The binder covers a largely helical face of a bacterial DNA-binding transcriptional regulator, an XRE-family helix-turn-helix domain. This surface mixes basic and acidic side chains with polar and hydrophobic ones, and the binder, a 90-residue miniprotein, meets it with helices, strands and loops. All structures and outcomes here are computed predictions, and none comes from an experiment.

Target sequence: MDIDIAFASLLRTLREKNGLSQEKLAEKCDLHRTYISLLERGKRQPSLNVLYKLAIGLDISLSNMMSELETKLSDKNENS

Starting binder: GEEVLRVPIDIVANSKSEEELFAGLRAELPEFSAEVVRATAMYLWDIAENGDKMYNGEEYPYEVNGRTYLVRQGSDDDEDYAVIRVRLAQ

This is the structural model for those sequences.
Amino acid sequence: MDIDIAFASLLRTLREKNGLSQEKLAEKCDLHRTYISLLERGKRQPSLNVLYKLAIGLDISLSNMMSELETKLSDKNENS
Amino acid sequence: GEEVLRVPIDIVANSKSEEELFAGLRAELPEFSAEVVRATAMYLWDIAENGDKMYNGEEYPYEVNGRTYLVRQGSDDDEDYAVIRVRLAQ
Repeated sequence: MDIDIAFASLLRTLREKNGLSQEKLAEKCDLHRTYISLLERGKRQPSLNVLYKLAIGLDISLSNMMSELETKLSDKNENS
Repeated sequence: GEEVLRVPIDIVANSKSEEELFAGLRAELPEFSAEVVRATAMYLWDIAENGDKMYNGEEYPYEVNGRTYLVRQGSDDDEDYAVIRVRLAQ
């Protein structure tokens, strides 16, 4: 699985689990909402700074977020 | 004053350059002037490239044809769109 697509899927999953809209997550993270939207489409690669901001806003440690990413990367590809 | 553009995010996501984004916005939003669309494209491309250094609620200036446009994000609950507000800086 492409890491950009895997992260996009993880980000959306974590955001929805927290009951947050893209706009509310952007507010919590001090990030632009449009940038969150681009990340969730797998069209941009987050910097380390962005990953850290997202982890804080999603109430998850950076290490746990990366562990969940690794889990998604180990999943079998699904036909669309 | 202030122009309010409702931009489908997929146009931004699928553009490979600022110029391609501008062309897509001109086609999608024909009711807006070339200058307003250019400022909007410059802003959205900045977000796509530098979004970790740009902040909600801030106005950013863009020069188009010797005039300065101030651009900011508006609010929209629809994940598929970005609301962009553009005003001439004078």

At the outset, the binder's first helix lies against target residues Ser37, Leu38, Arg41 and Lys43, and its third helix against His32, Thr34, Tyr35 and Arg44. An acidic binder loop reaches the target's Arg12, Arg15 and Arg41. Each design is made from the current lead, initially this starting binder, and compared with it.

## Design 1: positions 47, 48 and 81

Asparagine in place of the binder's Ile47, with leucine in place of both Ala48 and Tyr81, is predicted to be severely deleterious. Ile47 rests against the target's His32, Thr34 and Tyr35, while the backbones of Ala48 and Tyr81 hydrogen-bond to target Arg44 and Arg33, respectively. The mutant cannot be docked reliably, so its contacts cannot tell us which mutation is responsible.

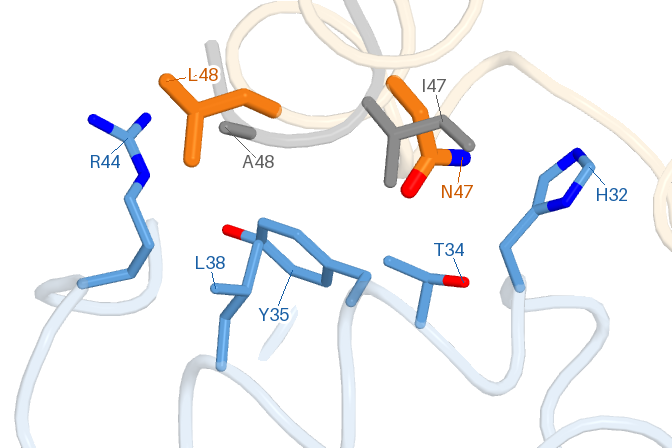
Asparagine in place of Ile47 and leucine in place of Ala48 near target His32, Thr34, Tyr35 and Arg44, with old side chains gray, new ones orange and target residues blue. Only one of the repeated predictions is pictured each time, with dashes for its possible hydrogen bonds; the text goes by what most predictions agree on, which may be fewer bonds.

## Design 2: positions 44 and 79

Phenylalanine in place of both Leu44 and Glu79 is expected to hurt. In the current lead, Leu44 only grazes the target's Thr34, but Glu79 forms salt bridges with target Arg12 and Arg15. Losing that charge is a plausible cost, although the mutant's placement is too uncertain to show it.

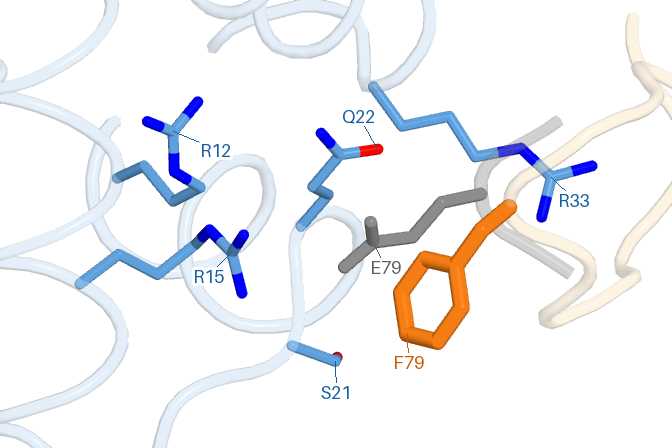
Phenylalanine in place of Glu79, with target Arg12, Arg15, Gln22 and Arg33.

## Design 3: position 75

Glutamine in place of Ser75 is predicted to be neutral. The serine's hydrogen bond to target Glu23 fades to a glancing contact, while the backbone of binder Asp52 gains a bond to target Lys53. The original bond seems dispensable or easily offset, and serine stays.

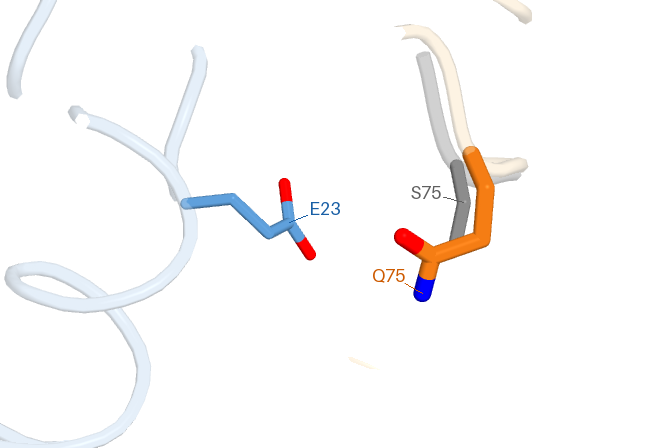
Glutamine in place of Ser75, beside target Glu23.

## Design 4: positions 10 and 79

With serine in place of Asp10 and phenylalanine in place of Glu79, the modelled interface deteriorates. Serine gives up the salt bridge to target Arg41. Phenylalanine still leans on target Gln22 but cannot pair with Arg12 or Arg15. Both mutations withdraw negative charge from an arginine-rich surface, and either could account for the loss.

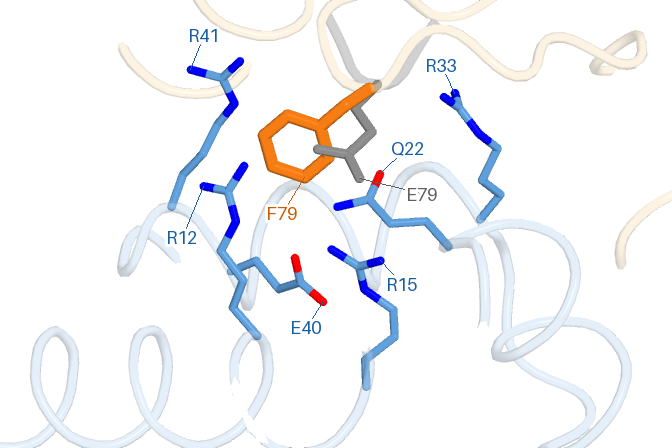
Phenylalanine in place of Glu79, among target Arg12, Arg15, Gln22 and Arg41.

## Design 5: position 47

Valine in place of Ile47 is predicted to boost binding greatly, and this design becomes the current lead. Although a methylene smaller, valine touches the same target residues: His32, Thr34 and Tyr35. Just beyond it, the backbone of binder Gly51 now bonds to that of target His32, and binder Asp52's backbone to target Lys53, while Glu79 loses a backbone bond to target Arg33. My inference is that the smaller side chain lets the third helix seat more comfortably.

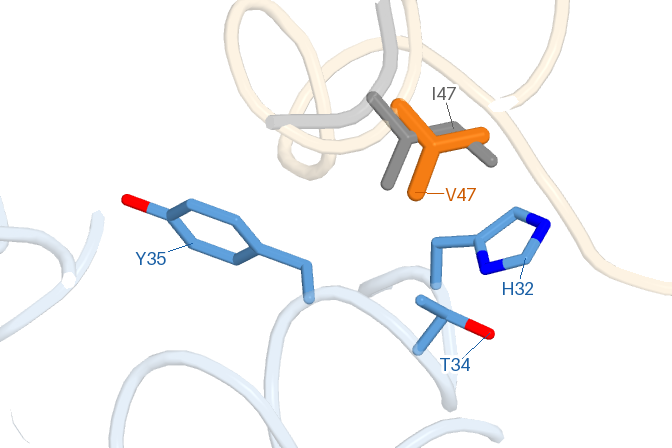
Valine in place of Ile47, against target His32, Thr34 and Tyr35.

## Design 6: positions 10 and 47

Leucine in place of Asp10, together with phenylalanine in place of Val47, is predicted to be very harmful. Leucine cannot maintain the salt bridge to target Arg41, and of valine's target partners the ring keeps only His32. The recently gained backbone bonds vanish, as does binder Val12's contact with target Leu38, despite new bonds elsewhere. Crowding at position 47 would fit, but the lost charge may contribute too.

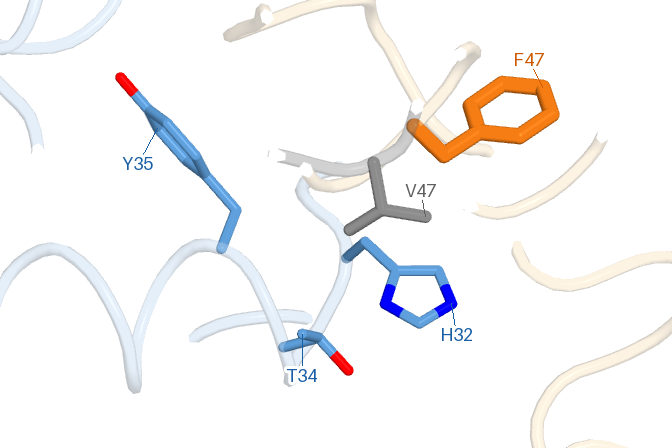
Phenylalanine in place of Val47, with target His32, Thr34 and Tyr35.

## Design 7: position 79

Tyrosine in place of Glu79 is predicted to diminish binding. The ring finds company in the target's Arg12, Gln22 and Arg41, and the backbone bonds to Arg41, but the salt bridges to Arg12 and Arg15 are gone. With this position changed alone, we can infer that aromatic packing is a poor substitute for the carboxylate.

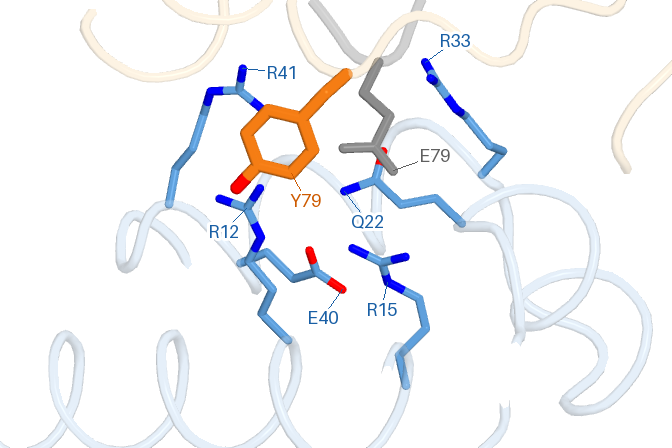
Tyrosine in place of Glu79, near target Arg12, Arg15, Gln22 and Arg41.

## Design 8: position 9

Leucine in place of Ile9 is expected to hurt. Isoleucine sits firmly against the target's Ser37 and Arg41, whereas leucine only brushes these and their neighbours. The side chains are isomers, so the different branching probably leaves leucine without a definite contact.

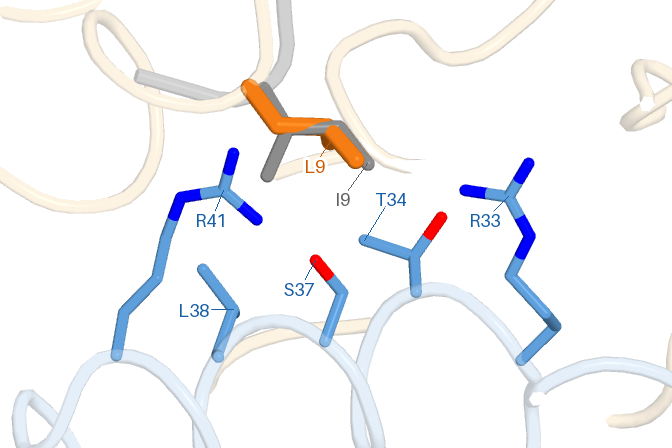
Leucine in place of Ile9, near target Ser37, Leu38 and Arg41.

## Design 9: positions 14, 55 and 73

Glutamate in place of Asn14, histidine in place of Tyr55 and glutamate in place of Gln73 are together predicted to be beneficial, and all pass into the current lead. Glu14 turns a marginal contact with target Lys43 into a salt bridge. His55 stays against target Asp30 and adds a hydrogen bond to it.

Glu73 retains glutamine's contact with target His32 and its bond to Thr34, and also bonds to the backbone of Arg33 and Thr34. A carboxylate is well suited to accepting such bonds from backbone amides. Binder Gly51 loses its backbone bond, but each mutation adds a polar contact, and the credit cannot be divided among them.

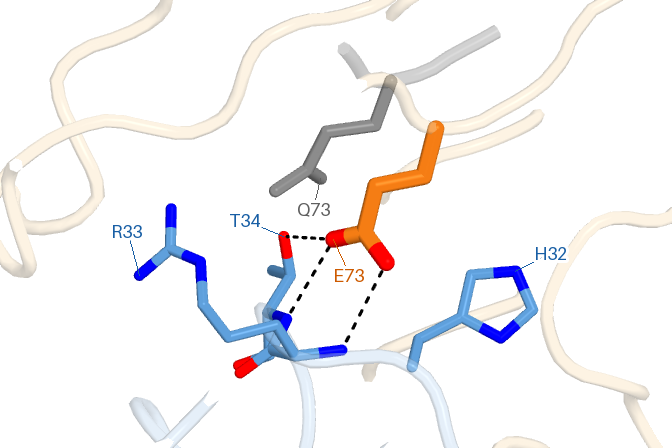
Glutamate in place of Gln73, with target His32, Arg33 and Thr34.

## Design 10: positions 43 and 56

The modelled interface improves with phenylalanine in place of Tyr43 and histidine in place of Asn56, and both join the current lead. Phe43 sheds the hydrogen bond to target His32 but remains against it, now joined by binder Met54. His56 trades a bond to the backbone of target Leu31 for one to Glu23, and lies across Ala26, Glu27, Asp30 and Leu31. That broader footprint may explain the gain, though neither mutation is tested alone.

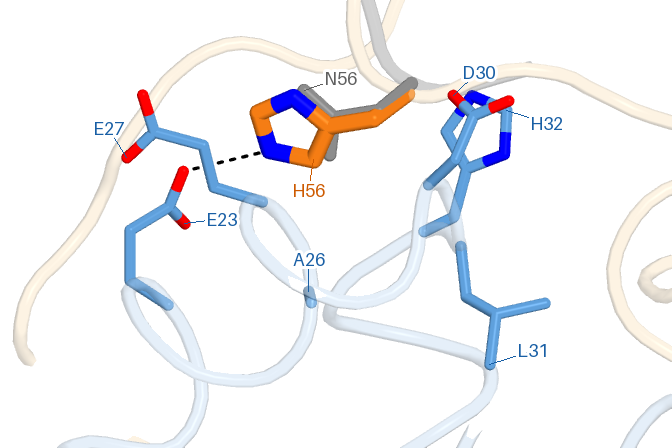
Histidine in place of Asn56, with target Glu23, Ala26, Glu27, Asp30 and Leu31.

## Design 11: positions 14, 48 and 56

Valine in place of Glu14, leucine in place of Ala48 and arginine in place of His56 are predicted to be harmful as a set. Leu48 adds contact with the target's Leu38 and Arg44, and Arg56 forms a salt bridge with Glu23 while losing touch with Ala26. Val14, however, forfeits the salt bridge to target Lys43. The new contacts apparently fail to cover the losses.

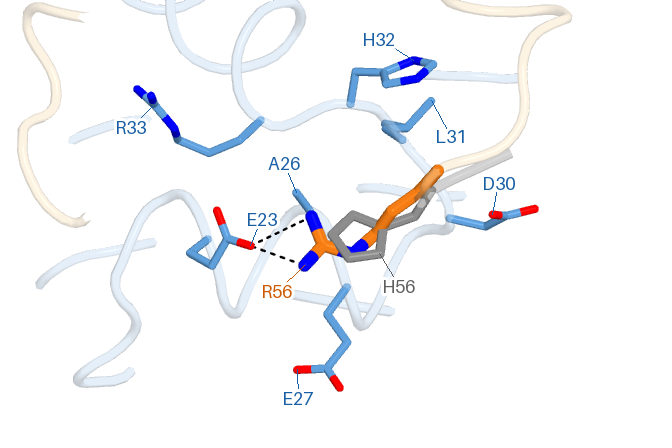
Arginine in place of His56, near target Glu23, Glu27, Asp30 and Leu31.

## Design 12: position 73

Leucine in place of Glu73 is predicted to diminish binding sharply. It still touches the target's His32 and Arg33, but cannot hydrogen-bond to Thr34 or the nearby backbone. Binder Phe43 and Met54 also leave His32, and binder Asp78 loses its bond to Arg33. This suggests that a polar group at position 73, whether glutamine's or glutamate's, steadies the surrounding interface.

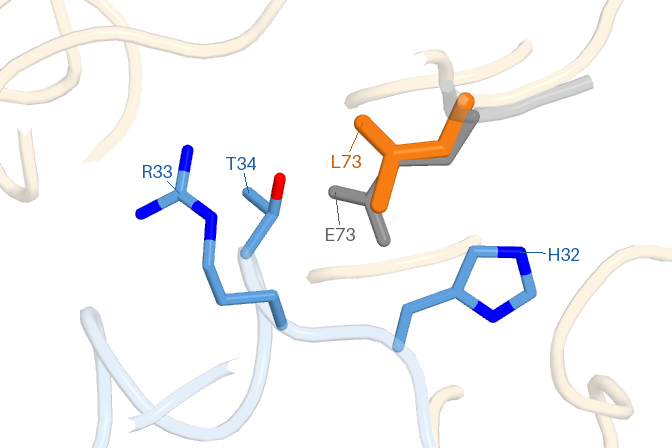
Leucine in place of Glu73, beside target His32, Arg33 and Thr34.

## Design 13: position 78

Asparagine in place of Asp78 is predicted to be harmless, though no advance on the current lead. This residue bonds to target Arg33 through its backbone both before and after, which probably explains why its charge matters so little.

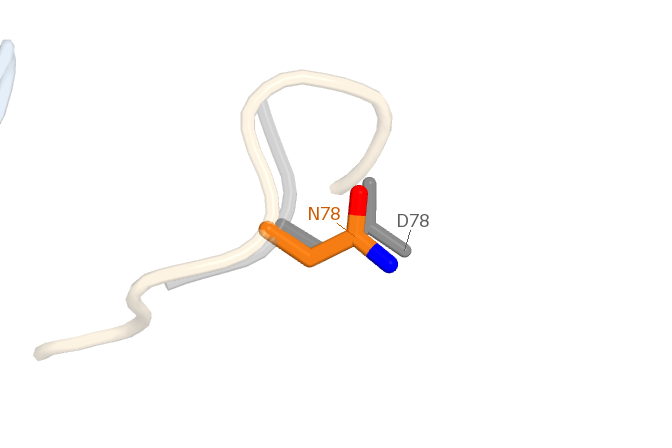
Asparagine in place of Asp78, with no target residue near enough to be drawn.

## Design 14: positions 9 and 49

Aspartate in place of Ile9, with tryptophan in place of Glu49, is expected neither to help nor to hurt. Asp9 exchanges nonpolar contact for a salt bridge to target Arg33 and a hydrogen bond to Ser37. Trp49 does the reverse, lying against target Arg44 where glutamate paired with it. Binder Glu73 gains a salt bridge to Arg33 but, like Phe43, leaves target His32. Gains and losses may simply cancel, and neither mutation is kept.

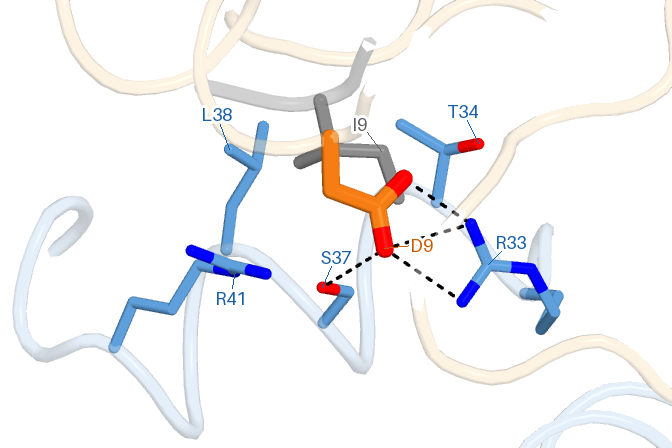
Aspartate in place of Ile9, near target Arg33, Ser37 and Arg41.

## Design 15: positions 43, 56 and 79

With isoleucine in place of Phe43, asparagine in place of His56 and leucine in place of Glu79, the modelled interface deteriorates. Ile43 no longer holds target His32, and Asn56 retreats to target Asp30 and Leu31. Leu79 touches target Gln22 but abandons Arg12 and Arg15. Every mutated site gives something up, so none can be singled out.

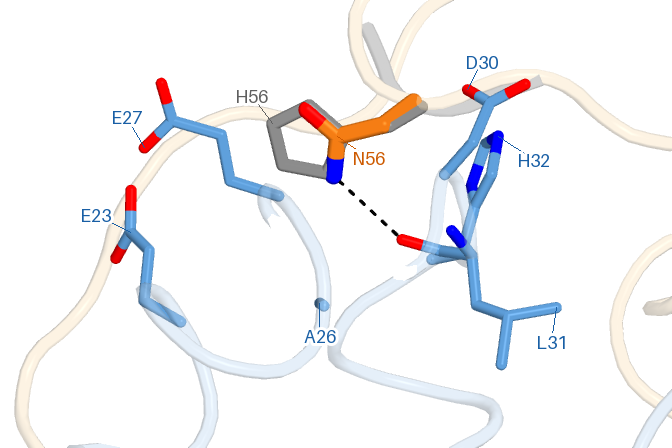
Asparagine in place of His56, with target Glu23, Glu27, Asp30 and Leu31.

## Design 16: positions 22, 35 and 76

Tyrosine in place of the binder's Phe22, aspartate in place of Glu35 and serine in place of Asp76 are predicted to be neutral. The first two positions make no lasting contact in either form, and position 76 only skims the target's Glu23 and Arg33. Such peripheral mutations would be expected to matter little, and they are not carried forward.

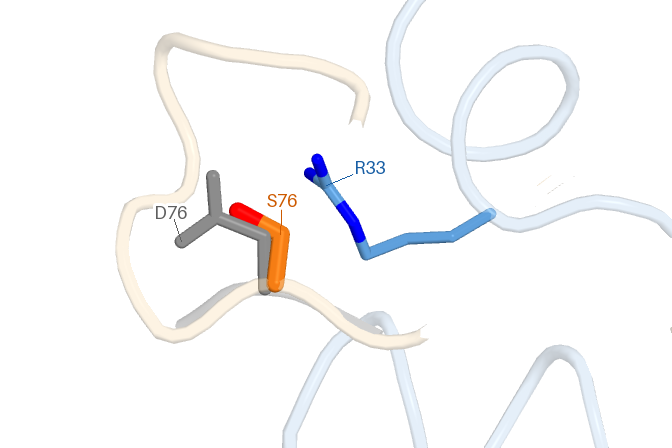
Serine in place of Asp76, near target Arg33.

## Design 17: positions 51 and 79

Arginine in place of Gly51 and tryptophan in place of Glu79 are predicted to be deleterious. Glycine lies just within reach of the target's Leu31 and Tyr35, but arginine finds no stable partner. Tryptophan makes only faint contacts where glutamate paired with target Arg12 and Arg15. This fits the other substitutions at position 79, although Arg51 may share the blame.

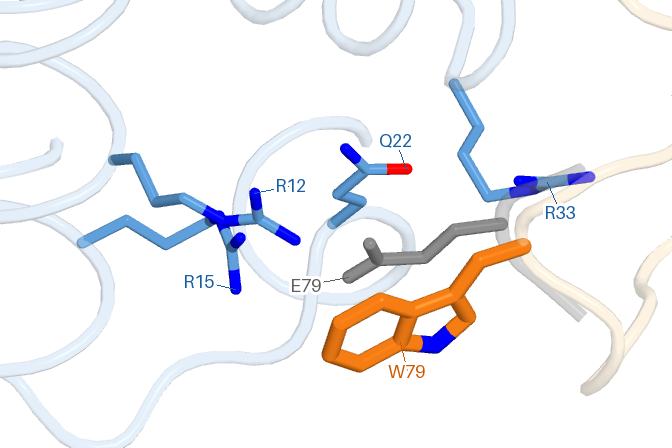
Tryptophan in place of Glu79, with target Arg12, Arg15, Gln22 and Arg33.

## Design 18: position 80

Threonine in place of Asp80 leaves the modelled interface about as good as before, and the current lead stands. The salt bridge to target Arg41 dwindles to a slight touch. Binder Asp10 also pairs with that arginine, which may make Asp80 redundant.

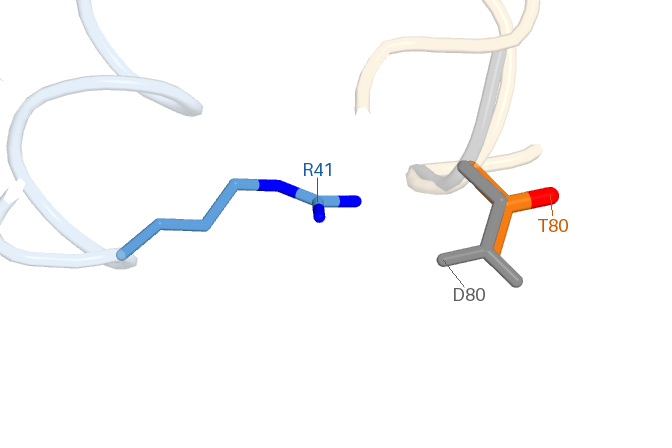
Threonine in place of Asp80, beside target Arg41.

## What the target wants from a binder

The best design overall is Design 10, which carries Glu14, Phe43, Val47, His55, His56 and Glu73. Its interface is modelled with confidence, and it is predicted to bind far better than the starting binder.

Final binder: GEEVLRVPIDIVAESKSEEELFAGLRAELPEFSAEVVRATAMFLWDVAENGDKMHHGEEYPYEVNGRTYLVREGSDDDEDYAVIRVRLAQ

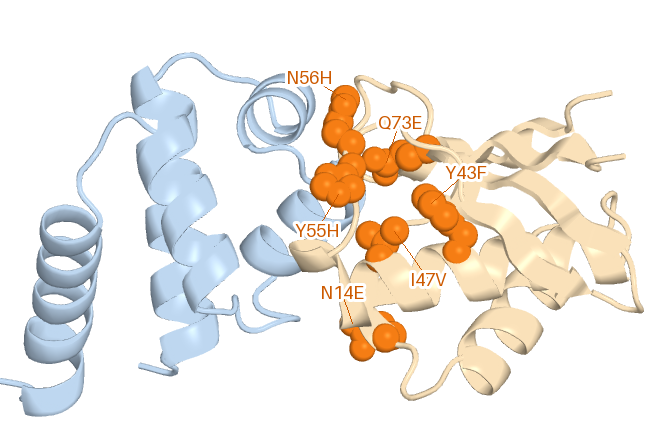
The final complex, with the target pale blue, the binder pale orange and side chains that differ from the start as orange spheres.

The predictions favor a close fit around the target's His32, Arg33, Thr34 and Tyr35. Binder position 47 does best with compact, hydrophobic valine, and position 73 needs a hydrogen-bonding side chain such as glutamate. Glu79 should keep its charge facing target Arg12 and Arg15. Each of these preferences is supported by a mutation made alone.

On evidence from combined mutations, the predictions also favor Asp10 and Glu14 opposite target Arg41 and Lys43, Phe43 against target His32, and histidines at 55 and 56 along the target's acidic stretch from Glu23 to Asp30. Binder positions 75, 78 and 80 tolerate the polar substitutions tried.

They disfavor leucine at binder position 9 or 73, aromatic or aliphatic replacements for Glu79 and, less certainly, a bulky or polar residue at 47.